# Substitutions in an antibody Fv against a Carboxydothermus hydrogenase delta subunit

The starting design is an antibody Fv that sits across two helical stretches of its target and the loops next to them. The target is the delta subunit of a putative methyl-viologen-reducing hydrogenase from Carboxydothermus, or possibly one domain of it. All structures and binding effects here come from computation, not measurement.

Target sequence: MTAKILIYQCSYCSYLTFDLLSQYKISLPDNIVLTDLPCTGTISVNMLLEAVENGFEKVFVLGGTGNDCRFLKGSQRAQKRVEEAVKILKEIGYDRATIAFYGLKPGDVDSLKNILSTI

Starting design: VH: QVQLVQSGAEVKKPGSSVKVSCKASGGLKDYDAINWVRQAPGQGLEWMGGILIIYSYLNYAQKFQGRVTITADKSTSTAYMELSSLRSEDTAVYYCARTPTRGYYDPDGRDVWGQGTTVTVSS VL: QSVLTQPPSASGTPGQRVTISCSGSSSNIGLRELNWYQQLPGTAPKLLIYDNNKRPSGVPDRFSGSKSGTSASLAISGLQSEDEADYYCAATSILATASVFGGGIKLTVL

In silico complex, binder last:
């Protein structure tokens, strides 16, 4: 069976980058489920854990970076929640899932392409 | 060293509720999971729901969704299961259990079941 | 919705090896950790196997578990009269907060 991958993306931070990826004719692999969120700051630790329990071996949160104004706080909260979910999996000794946060600048197709090729 | 001690047997009328307690003598820790399982006379084990203490991560069996409420109070080291709208088919022994997680093993009490609480629903 | 299927009964003679099966689906056995429980008459269940094949302290090594795809097995070697009990498989979520039990199998030692 092919490993399932869940990607949460920020509609305001990474949406344009996925649109540009399509312009470059790079298709998503069949085992990736892409889920749009208006702000990744709405992601809870329980959402991340539930995704793992639903069979996603990889759960990625794509948020914004650095100086990108209002979305910085949402991405910072999402990153902290990813870190906490990772800590919980480590404490219970579960090592068959990966939860990670990636920051992307709008339109950075090369970085997204690189992330997609390594997952 | 960890023991789960449950509240005593109860006789209830149809339509009422029952709340069963489960006290952990070694305390309830953040990464403990407490599950509730019942067993009707002559029947098998039936999972009702479970809670991971940290973040109160809850799951309920679909059959009991809307009738069961599971809570935990770390300050008293006690978990609770409340079942509402009781029917005669809810007559069973109700167990709480500390359920092992992958890769974690506590030889002092990780696999611990309470003694069971008999709930009889009769008119 | 999730169902784990076990045969209703099994039997063996002292000293024999008995294998008890448990069948499920990709959504339960395929995804989840598989536990085995022993229940002696009039007592609470006792964990025999967790995380598919691991034994808690105090469980003899003649009990062994395995999982393959959507099926799991409990093997009991050197069968003893005190092994006569009901045996349940359970598919338990990664956080141990959701489980589904098989219907149980009554093991008789002849």
């Amino acid at each position: 069976m092919t490993a399932k991958i869940l990607i949460y993306q920020c509609s305001y931070c990474s949406y344009l980058t996925f649109d540009l990826l399509s312009q470059y004719k790079i298709s998503l692999p069949d085992n990736i489920v892409l889920t749009d969120l208006p702000c990744t700051g709405t992601i809870s630790v329980n959402m991340l854990l539930e995704a793992v329990e639903n069979g996603f071996e990889k759960v990625f949160v794509l948020g914004g970076t650095g100086n990108d104004c209002r979305f910085l706080k949402g991405s910072q909260r999402a990153q902290k929640r990813v870190e906490e979910a990772v800590k919980i999996l480590k404490e219970i000794g579960y090592d068959r899932a990966t939860i990670a946060f990636y920051g992307l600048k709008p339109g950075d197709v090369d970085s997204l392409k690189n992330i997609l090729s390594t997952i | 060293q960890v023991q789960l001690v449950q509240s005593g047997a109860e006789v209830k009328k149809p339509g009422s509720s029952v709340k069963v307690s489960c006290k952990a003598s070694g305390g309830l820790k953040d990464y403990d999971a407490i599950n509730w399982v019942r067993q009707a006379p002559g029947q098998g084990l039936e999972w009702m729901g479970g809670i991971l203490i940290i973040y109160s991560y809850l799951n309920y069996a679909q059959k009991f969704q809307g009738r069961v409420t599971i809570t935990a109070d770390k300050s008293t080291s006690t978990a609770y299961m409340e079942l509402s709208s009781l029917r005669s088919e809810d007559t069973a022994v109700y167990y709480c259990a500390r359920t092992p997680t992958r890769g974690y093993y506590d030889p002092d009490g990780r696999d611990v079941w309470g003694q069971g609480t008999t709930v009889t629903v009769s008119s | 919705q999730s169902v784990l299927t076990q045969p209703p009964s099994a039997s063996g003679t002292p000293g024999q090896r008995v294998t008890i099966s448990c069948s499920g689906s990709s959504s339960n056995i395929g995804l989840r950790e598989l536990n085995w429980y022993q229940q002696l008459p009039g007592t609470a269940p006792k964990l025999l196997i967790y995380d598919n094949n691991k034994r808690p302290s105090g469980v003899p090594d003649r009990f062994s578990g395995s999982k393959s795809g959507t099926s799991a097995s409990l093997a009991i070697s050197g069968l003893q009269s005190e092994d006569e009990a009901d045996y349940y498989c359970a598919a338990t979520s990664i956080l141990a907060t959701a489980s589904v039990f098989g219907g149980g199998i009554k093991l008789t030692v002849l």

Binder residues carry H: for the heavy chain or L: for the light chain, and residues without a prefix belong to the target. Numbering runs sequentially along each chain rather than following an antibody scheme.

On the heavy side, H:Y31 lies against I88, E91 and I92. H:Y55 rests on V45, E84 and I88 and hydrogen-bonds to E84, while H:Y57 meets N46. H:R102 leans on Y94, close to the like charge of R96. On the light side, L:L31 touches G55, and CDR-L3 gathers around E53. L:S93 and the backbones of L:I94 and L:L95 hydrogen-bond to that glutamate, with L:I94 also reaching V52 and Y94, and L:L95 reaching L49.

## 1. H:Y31D

Predicted binding strength for the H:Y31D design is lower than for the baseline, the best design so far. The CDR-H1 tyrosine covers I88, E91 and I92, whereas the aspartate version cannot be placed reliably. A short acid is probably a poor cover for isoleucines and may also be repelled by E91. The tyrosine stays.

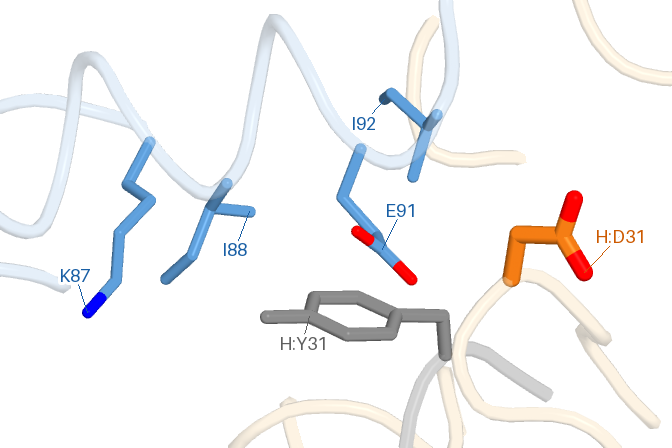
H:Y31D beside K87, I88, E91 and I92, with the old side chain in gray, the new one in orange and target residues in blue. Only one of the repeated predictions is pictured each time, with dashes for its possible hydrogen bonds; the text counts only contacts that most of the models share.

## 2. L:I94Y

L:I94Y comes out as a predicted regression from the baseline. The CDR-L3 isoleucine fits against V52, E53 and Y94 while its backbone bonds to E53. The tyrosine design has no trustworthy geometry, so it is only an inference that the larger ring crowds this spot. The substitution is dropped.

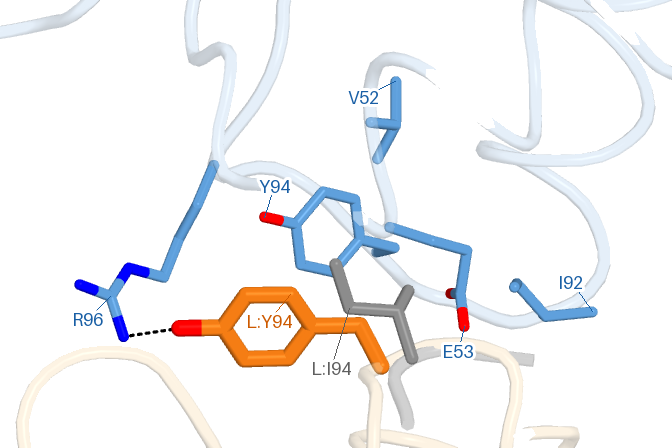
L:I94Y with target residues V52, E53, I92, Y94 and R96.

## 3. H:G103E

For H:G103E, computed binding is on par with the baseline. The CDR-H3 glycine grazes I92 and G93, and the glutamate only brushes I92, so the added side chain seems to find little to do. Elsewhere H:Y57 picks up L49, without a net benefit. The glycine is kept.

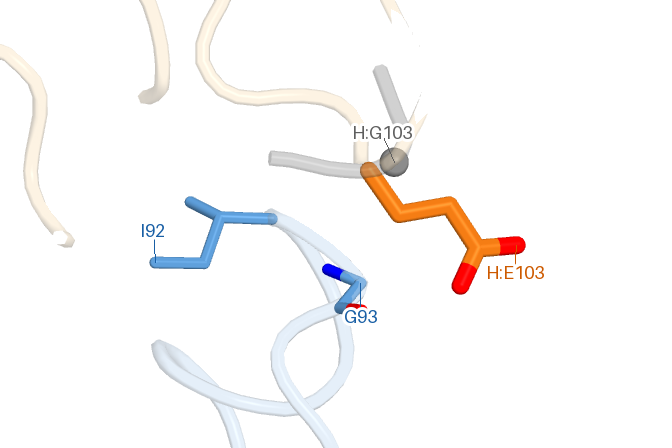
H:G103E next to target residues I92 and G93.

## 4. H:D32R

In this model, H:D32R appears to leave the Fv better at binding the target. Neither residue holds a steady contact from this CDR-H1 position, and the changes occur elsewhere. H:Y57 gains L49 and L:T97 hydrogen-bonds to E53, while H:Y31 loses I88, H:Y55 loses its bond to E84 and H:R102 leaves Y94.

That mixed exchange does not clearly explain the gain. One possibility is that removing an acid helps in a loop facing the surface around E91. This design becomes the baseline.

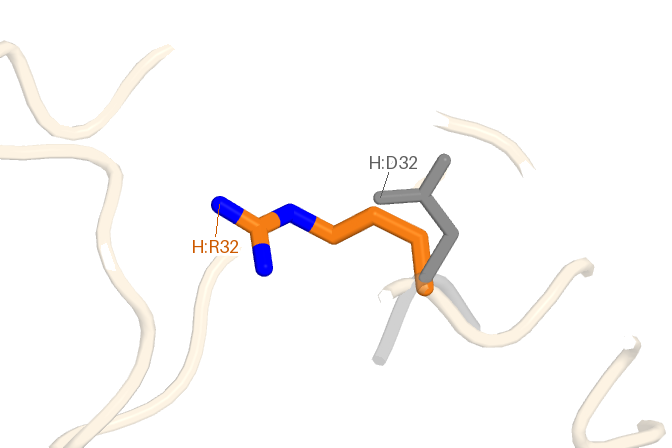
H:D32R, with the old binder laid onto the new pose and no target residue near enough to draw.

## 5. H:P107E

According to the structural model, H:P107E increases binding. Neither proline nor glutamate engages the target steadily, but their CDR-H3 neighbours gain contacts: H:Y104 settles against Y94, and H:Y105 forms a backbone-to-backbone hydrogen bond with G93. Meanwhile L:L95 loses L49.

Proline restricts the backbone, so replacing it may let CDR-H3 lie more comfortably along the target loop. Whether glutamate itself matters is untested. The baseline is now H:D32R/H:P107E.

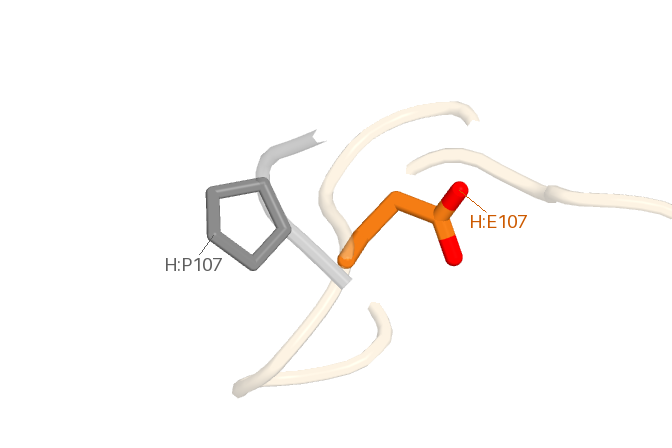
H:P107E, with the old binder overlaid on the new pose and no target residue in drawing range.

## 6. H:I54F

If H:I54F goes ahead, the baseline is expected to remain the better binder. This CDR-H2 isoleucine nestles against I88, E91 and I92. Phenylalanine keeps none of those contacts, and H:Y55 loses its hold on L49 as well. Both side chains are hydrophobic, which suggests that the compact, branched shape is what suits this helix surface. Isoleucine stays.

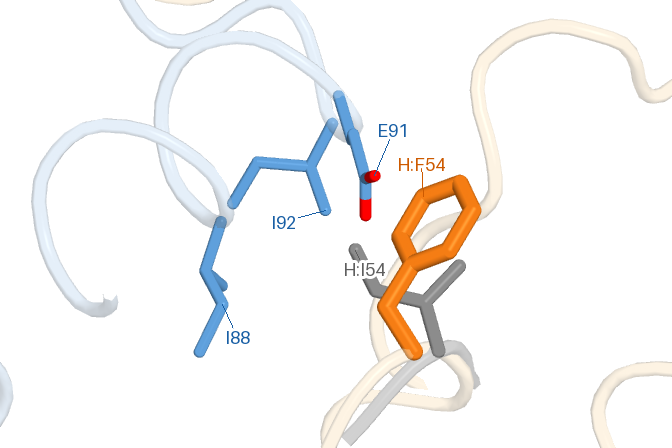
H:I54F with target residues I88, E91 and I92.

## 7. L:L31S

Modelled binding for L:L31S seems weaker than for the baseline. In the current pose the CDR-L1 leucine rests against N54, at the end of a target helix, and serine makes no lasting contact. Serine might look like a good partner for asparagine, but it is probably too short to supply the same packing. Leucine is retained.

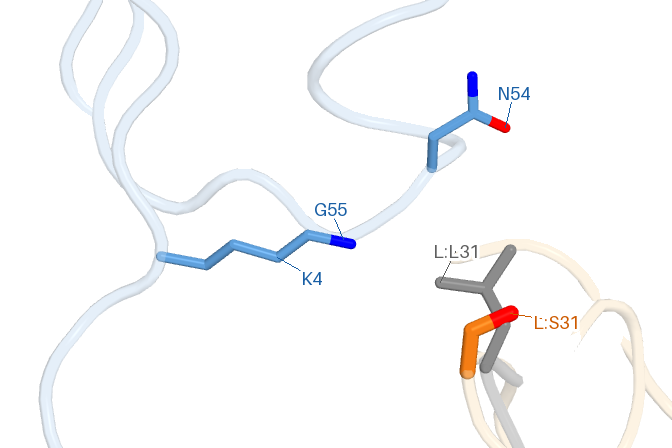
L:L31S with target residues K4, N54 and G55.

## 8. H:Y104L

H:Y104L is a computed step back from the baseline. The CDR-H3 tyrosine spans I92 and Y94, where the target helix gives way to a loop. Leucine keeps Y94 but lets go of I92, plausibly because it lacks the reach and broad face of the ring. The baseline is unchanged.

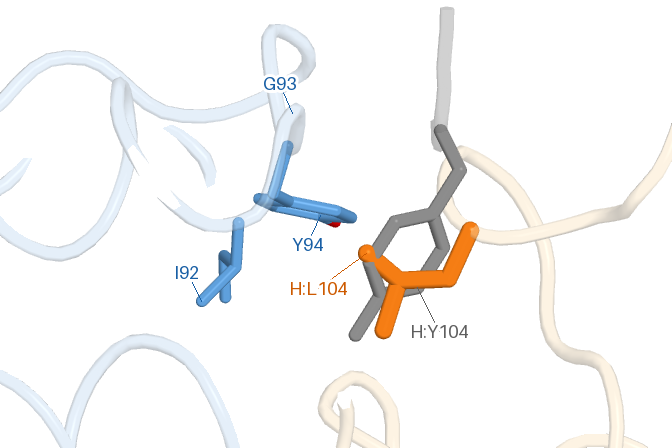
H:Y104L alongside target residues I92, G93 and Y94.

## 9. H:Y31I

With H:Y31I, predicted binding is weaker than that of the baseline. At this stage the tyrosine lies only against I92, and isoleucine loses even that. Both an acid and a hydrophobe have now fallen short here, so charge alone is an unlikely explanation, and the length or flat shape of tyrosine may be what counts. H:Y31 stays.

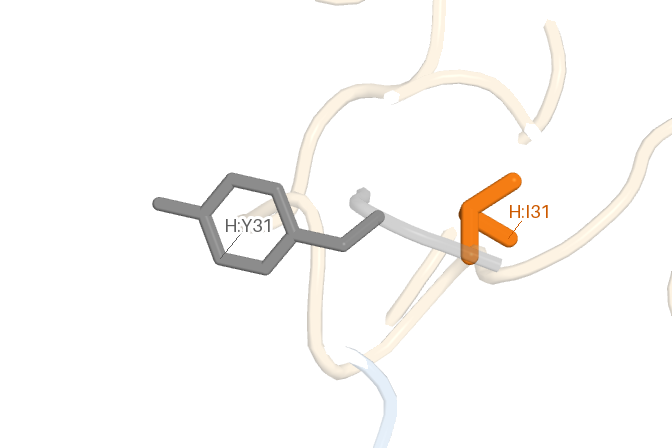
H:Y31I, with the old binder superposed on the new pose and no target residue close enough to show.

## 10. H:Y55M

In this model, H:Y55M appears to make the Fv far worse at binding. The CDR-H2 tyrosine covers V45, L49 and I88, a hydrophobic patch shared by both helical stretches, and hydrogen-bonds to N46. The methionine design yields no dependable placement. A flexible thioether presumably cannot replace a rigid ring that offers both broad packing and a hydroxyl, and the substitution is not kept.

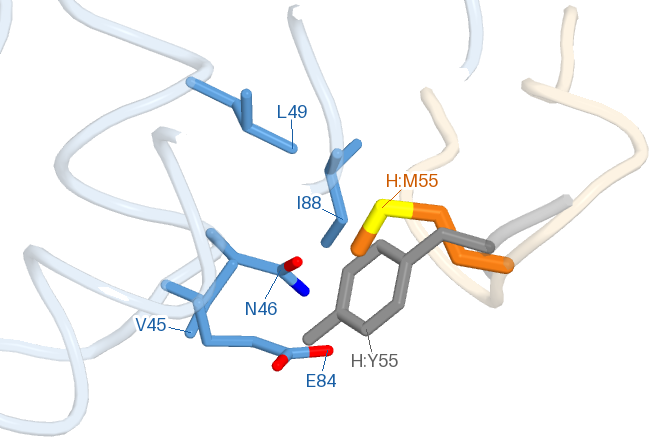
H:Y55M among target residues V45, N46, L49, E84 and I88.

## 11. H:Y57H

The structural model indicates that H:Y57H sharply decreases binding. This CDR-H2 tyrosine lies along one helix face, over N46, L49, E50 and E53. The histidine design is too uncertain in its placement for contacts to be read. Histidine is aromatic too, but its smaller, more polar ring probably covers that stretch poorly. Tyrosine remains.

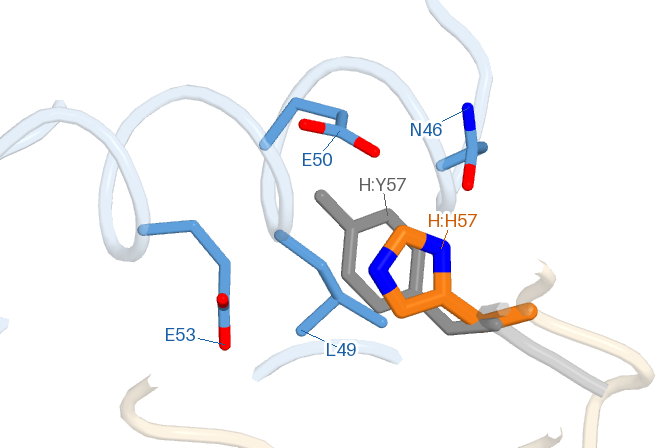
H:Y57H with target residues N46, L49, E50 and E53.

## 12. H:R32K

If H:R32K is made, the baseline is predicted to be the better binder by a wide margin. Arginine has a glancing contact with I92, while lysine has no stable one. H:Y105 also loses its packing and backbone hydrogen bond with G93, although L:L95 regains L49.

Since the charge is unchanged, a positive residue alone does not seem sufficient. The guanidinium group may help support the arrangement that holds CDR-H3 on the target loop. Arginine is kept.

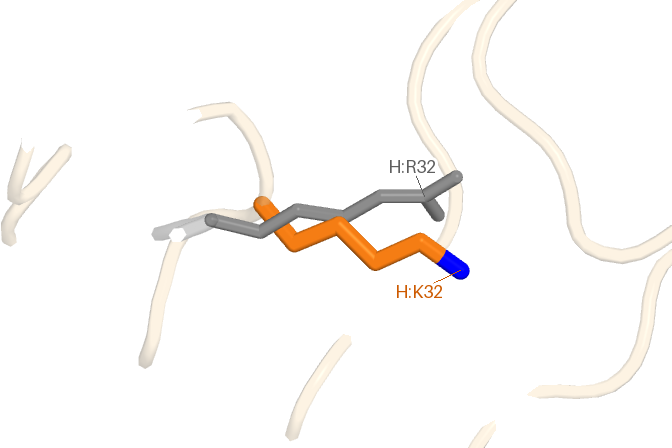
H:R32K, with the old binder laid over the new pose and no target residue near enough to include.

## 13. L:I94P

Predicted binding strength for L:I94P is far higher than for the baseline. Isoleucine contacts V52, E53 and Y94 and makes a backbone hydrogen bond to E53. Proline, which has no backbone NH, keeps only the packing against E53, and neighbouring L:L95 recovers L49.

These contacts do not account for so large a gain, especially as L49 also returns in design 12. Proline may instead fix CDR-L3 in a shape that fits around E53, which neither isoleucine nor tyrosine would enforce. The baseline becomes H:D32R/H:P107E/L:I94P.

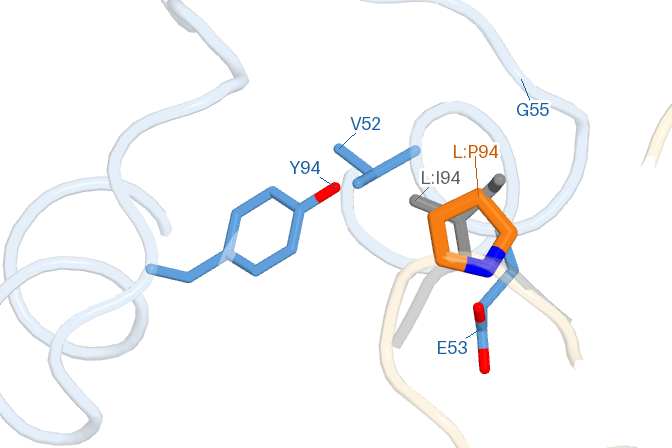
L:I94P with target residues V52, E53, G55 and Y94.

## 14. L:R32Y

L:R32Y brings essentially no predicted change from the baseline. The CDR-L1 arginine has no persistent contact, and tyrosine only skims E53. The position seems too peripheral for this exchange of a charge for a ring to matter, so arginine stays.

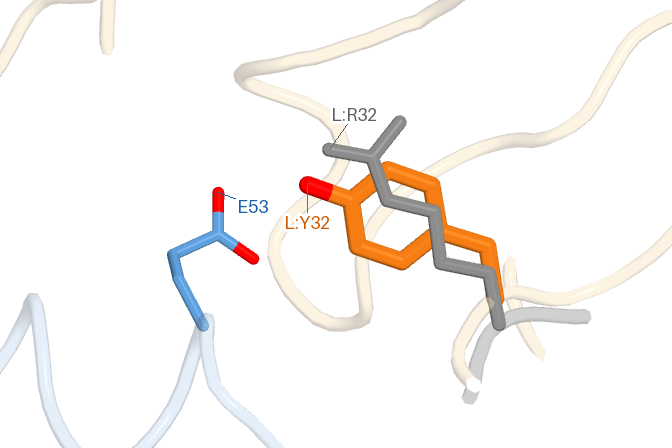
L:R32Y near target residue E53.

## 15. L:A98I

For L:A98I, modelled binding is about level with the baseline. Alanine and isoleucine both make only marginal contact with E53 from this part of CDR-L3. The extra bulk appears to be tolerated without finding new surface, and it is not carried forward.

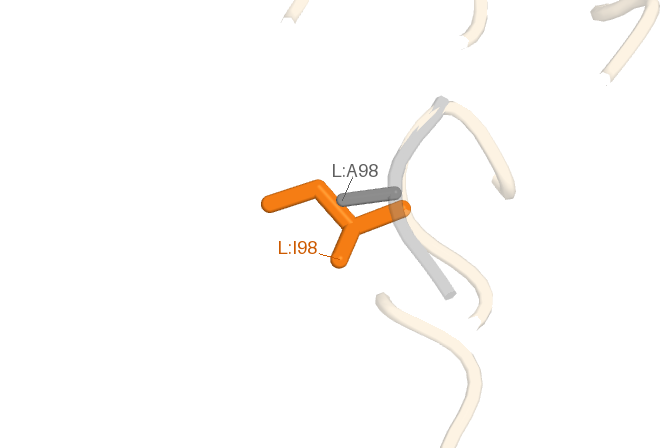
L:A98I, with no target residue close enough to be drawn.

## 16. L:L34V

In this model, L:L34V appears to leave the Fv no better or worse at binding. Neither side chain keeps contact with the target from this CDR-L1 position, which fits a conservative swap having little effect. Leucine is retained.

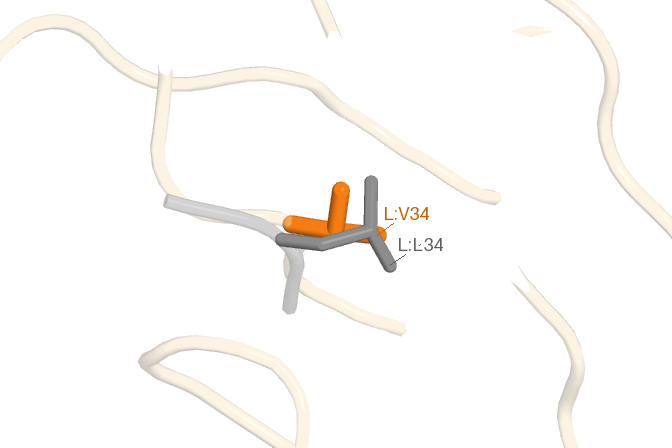
L:L34V, with no target residue within drawing distance.

## 17. H:R32D

According to the structural model, H:R32D, a return to the starting residue, decreases binding. In this baseline the arginine hydrogen-bonds to the backbone of I92. Aspartate has no steady partner, and the Fv shifts on the target. H:Y31 gains I88, E91 and I92, but in CDR-H2, H:L52 loses I92, H:I54 loses E91 and H:Y55 loses L49.

Together with designs 4 and 12, this suggests that arginine helps set how the heavy chain sits, in a way that neither aspartate nor lysine reproduces. The reversion is dropped.

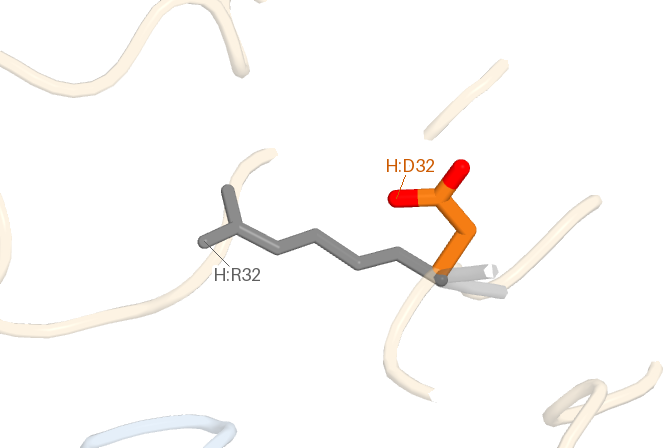
H:R32D, with the old binder overlaid on the new pose and no target residue near enough to show.

## The final design and what the target favors

The best design overall is H:D32R/H:P107E/L:I94P, from design 13. It is predicted to bind far better than the start, and its interface is modelled with confidence.

Final sequence: VH: QVQLVQSGAEVKKPGSSVKVSCKASGGLKDYRAINWVRQAPGQGLEWMGGILIIYSYLNYAQKFQGRVTITADKSTSTAYMELSSLRSEDTAVYYCARTPTRGYYDEDGRDVWGQGTTVTVSS VL: QSVLTQPPSASGTPGQRVTISCSGSSSNIGLRELNWYQQLPGTAPKLLIYDNNKRPSGVPDRFSGSKSGTSASLAISGLQSEDEADYYCAATSPLATASVFGGGIKLTVL

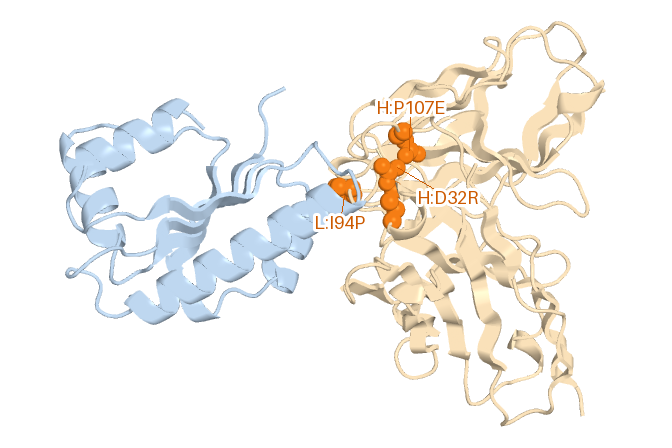
The whole final complex, with the target in pale blue, the binder in pale orange and side chains that differ from the start as orange spheres.

On the target helices, the predictions favor tyrosines in CDR-H2: H:Y55 over V45, L49 and I88, and H:Y57 along N46, L49, E50 and E53. Around I92 they favor a branched hydrophobe at H:I54, a ring at H:Y104 that also reaches Y94, and arginine at H:R32 for the target backbone. H:L52 against I92 and a framework salt bridge from H:K74 to E91 complete this patch, though neither is tested by substitution.

The target loop is held partly through backbone hydrogen bonds, from H:Y105 to G93 and from H:G103 to D95, while H:R102 still sits against the like-charged R96. The light chain centres on E53, which hydrogen-bonds with L:S93, L:T97 and the backbone of L:L95. Leucines supply the packing around it, L:L95 on L49, V52 and Y94, and L:L31 on N54. Loop shape appears to matter in both chains, since the predictions prefer proline at L:P94 but glutamate over proline at H:E107.

The changes to avoid, on these predictions, are above all methionine for H:Y55, histidine for H:Y57 and lysine for H:R32, however conservative they look. Smaller side chains at H:Y31, H:Y104 and L:L31 are also disfavored, as are an acid at H:R32 and bulky rings at H:I54 or L:P94. Substitutions at the light chain's fringe make little computed difference.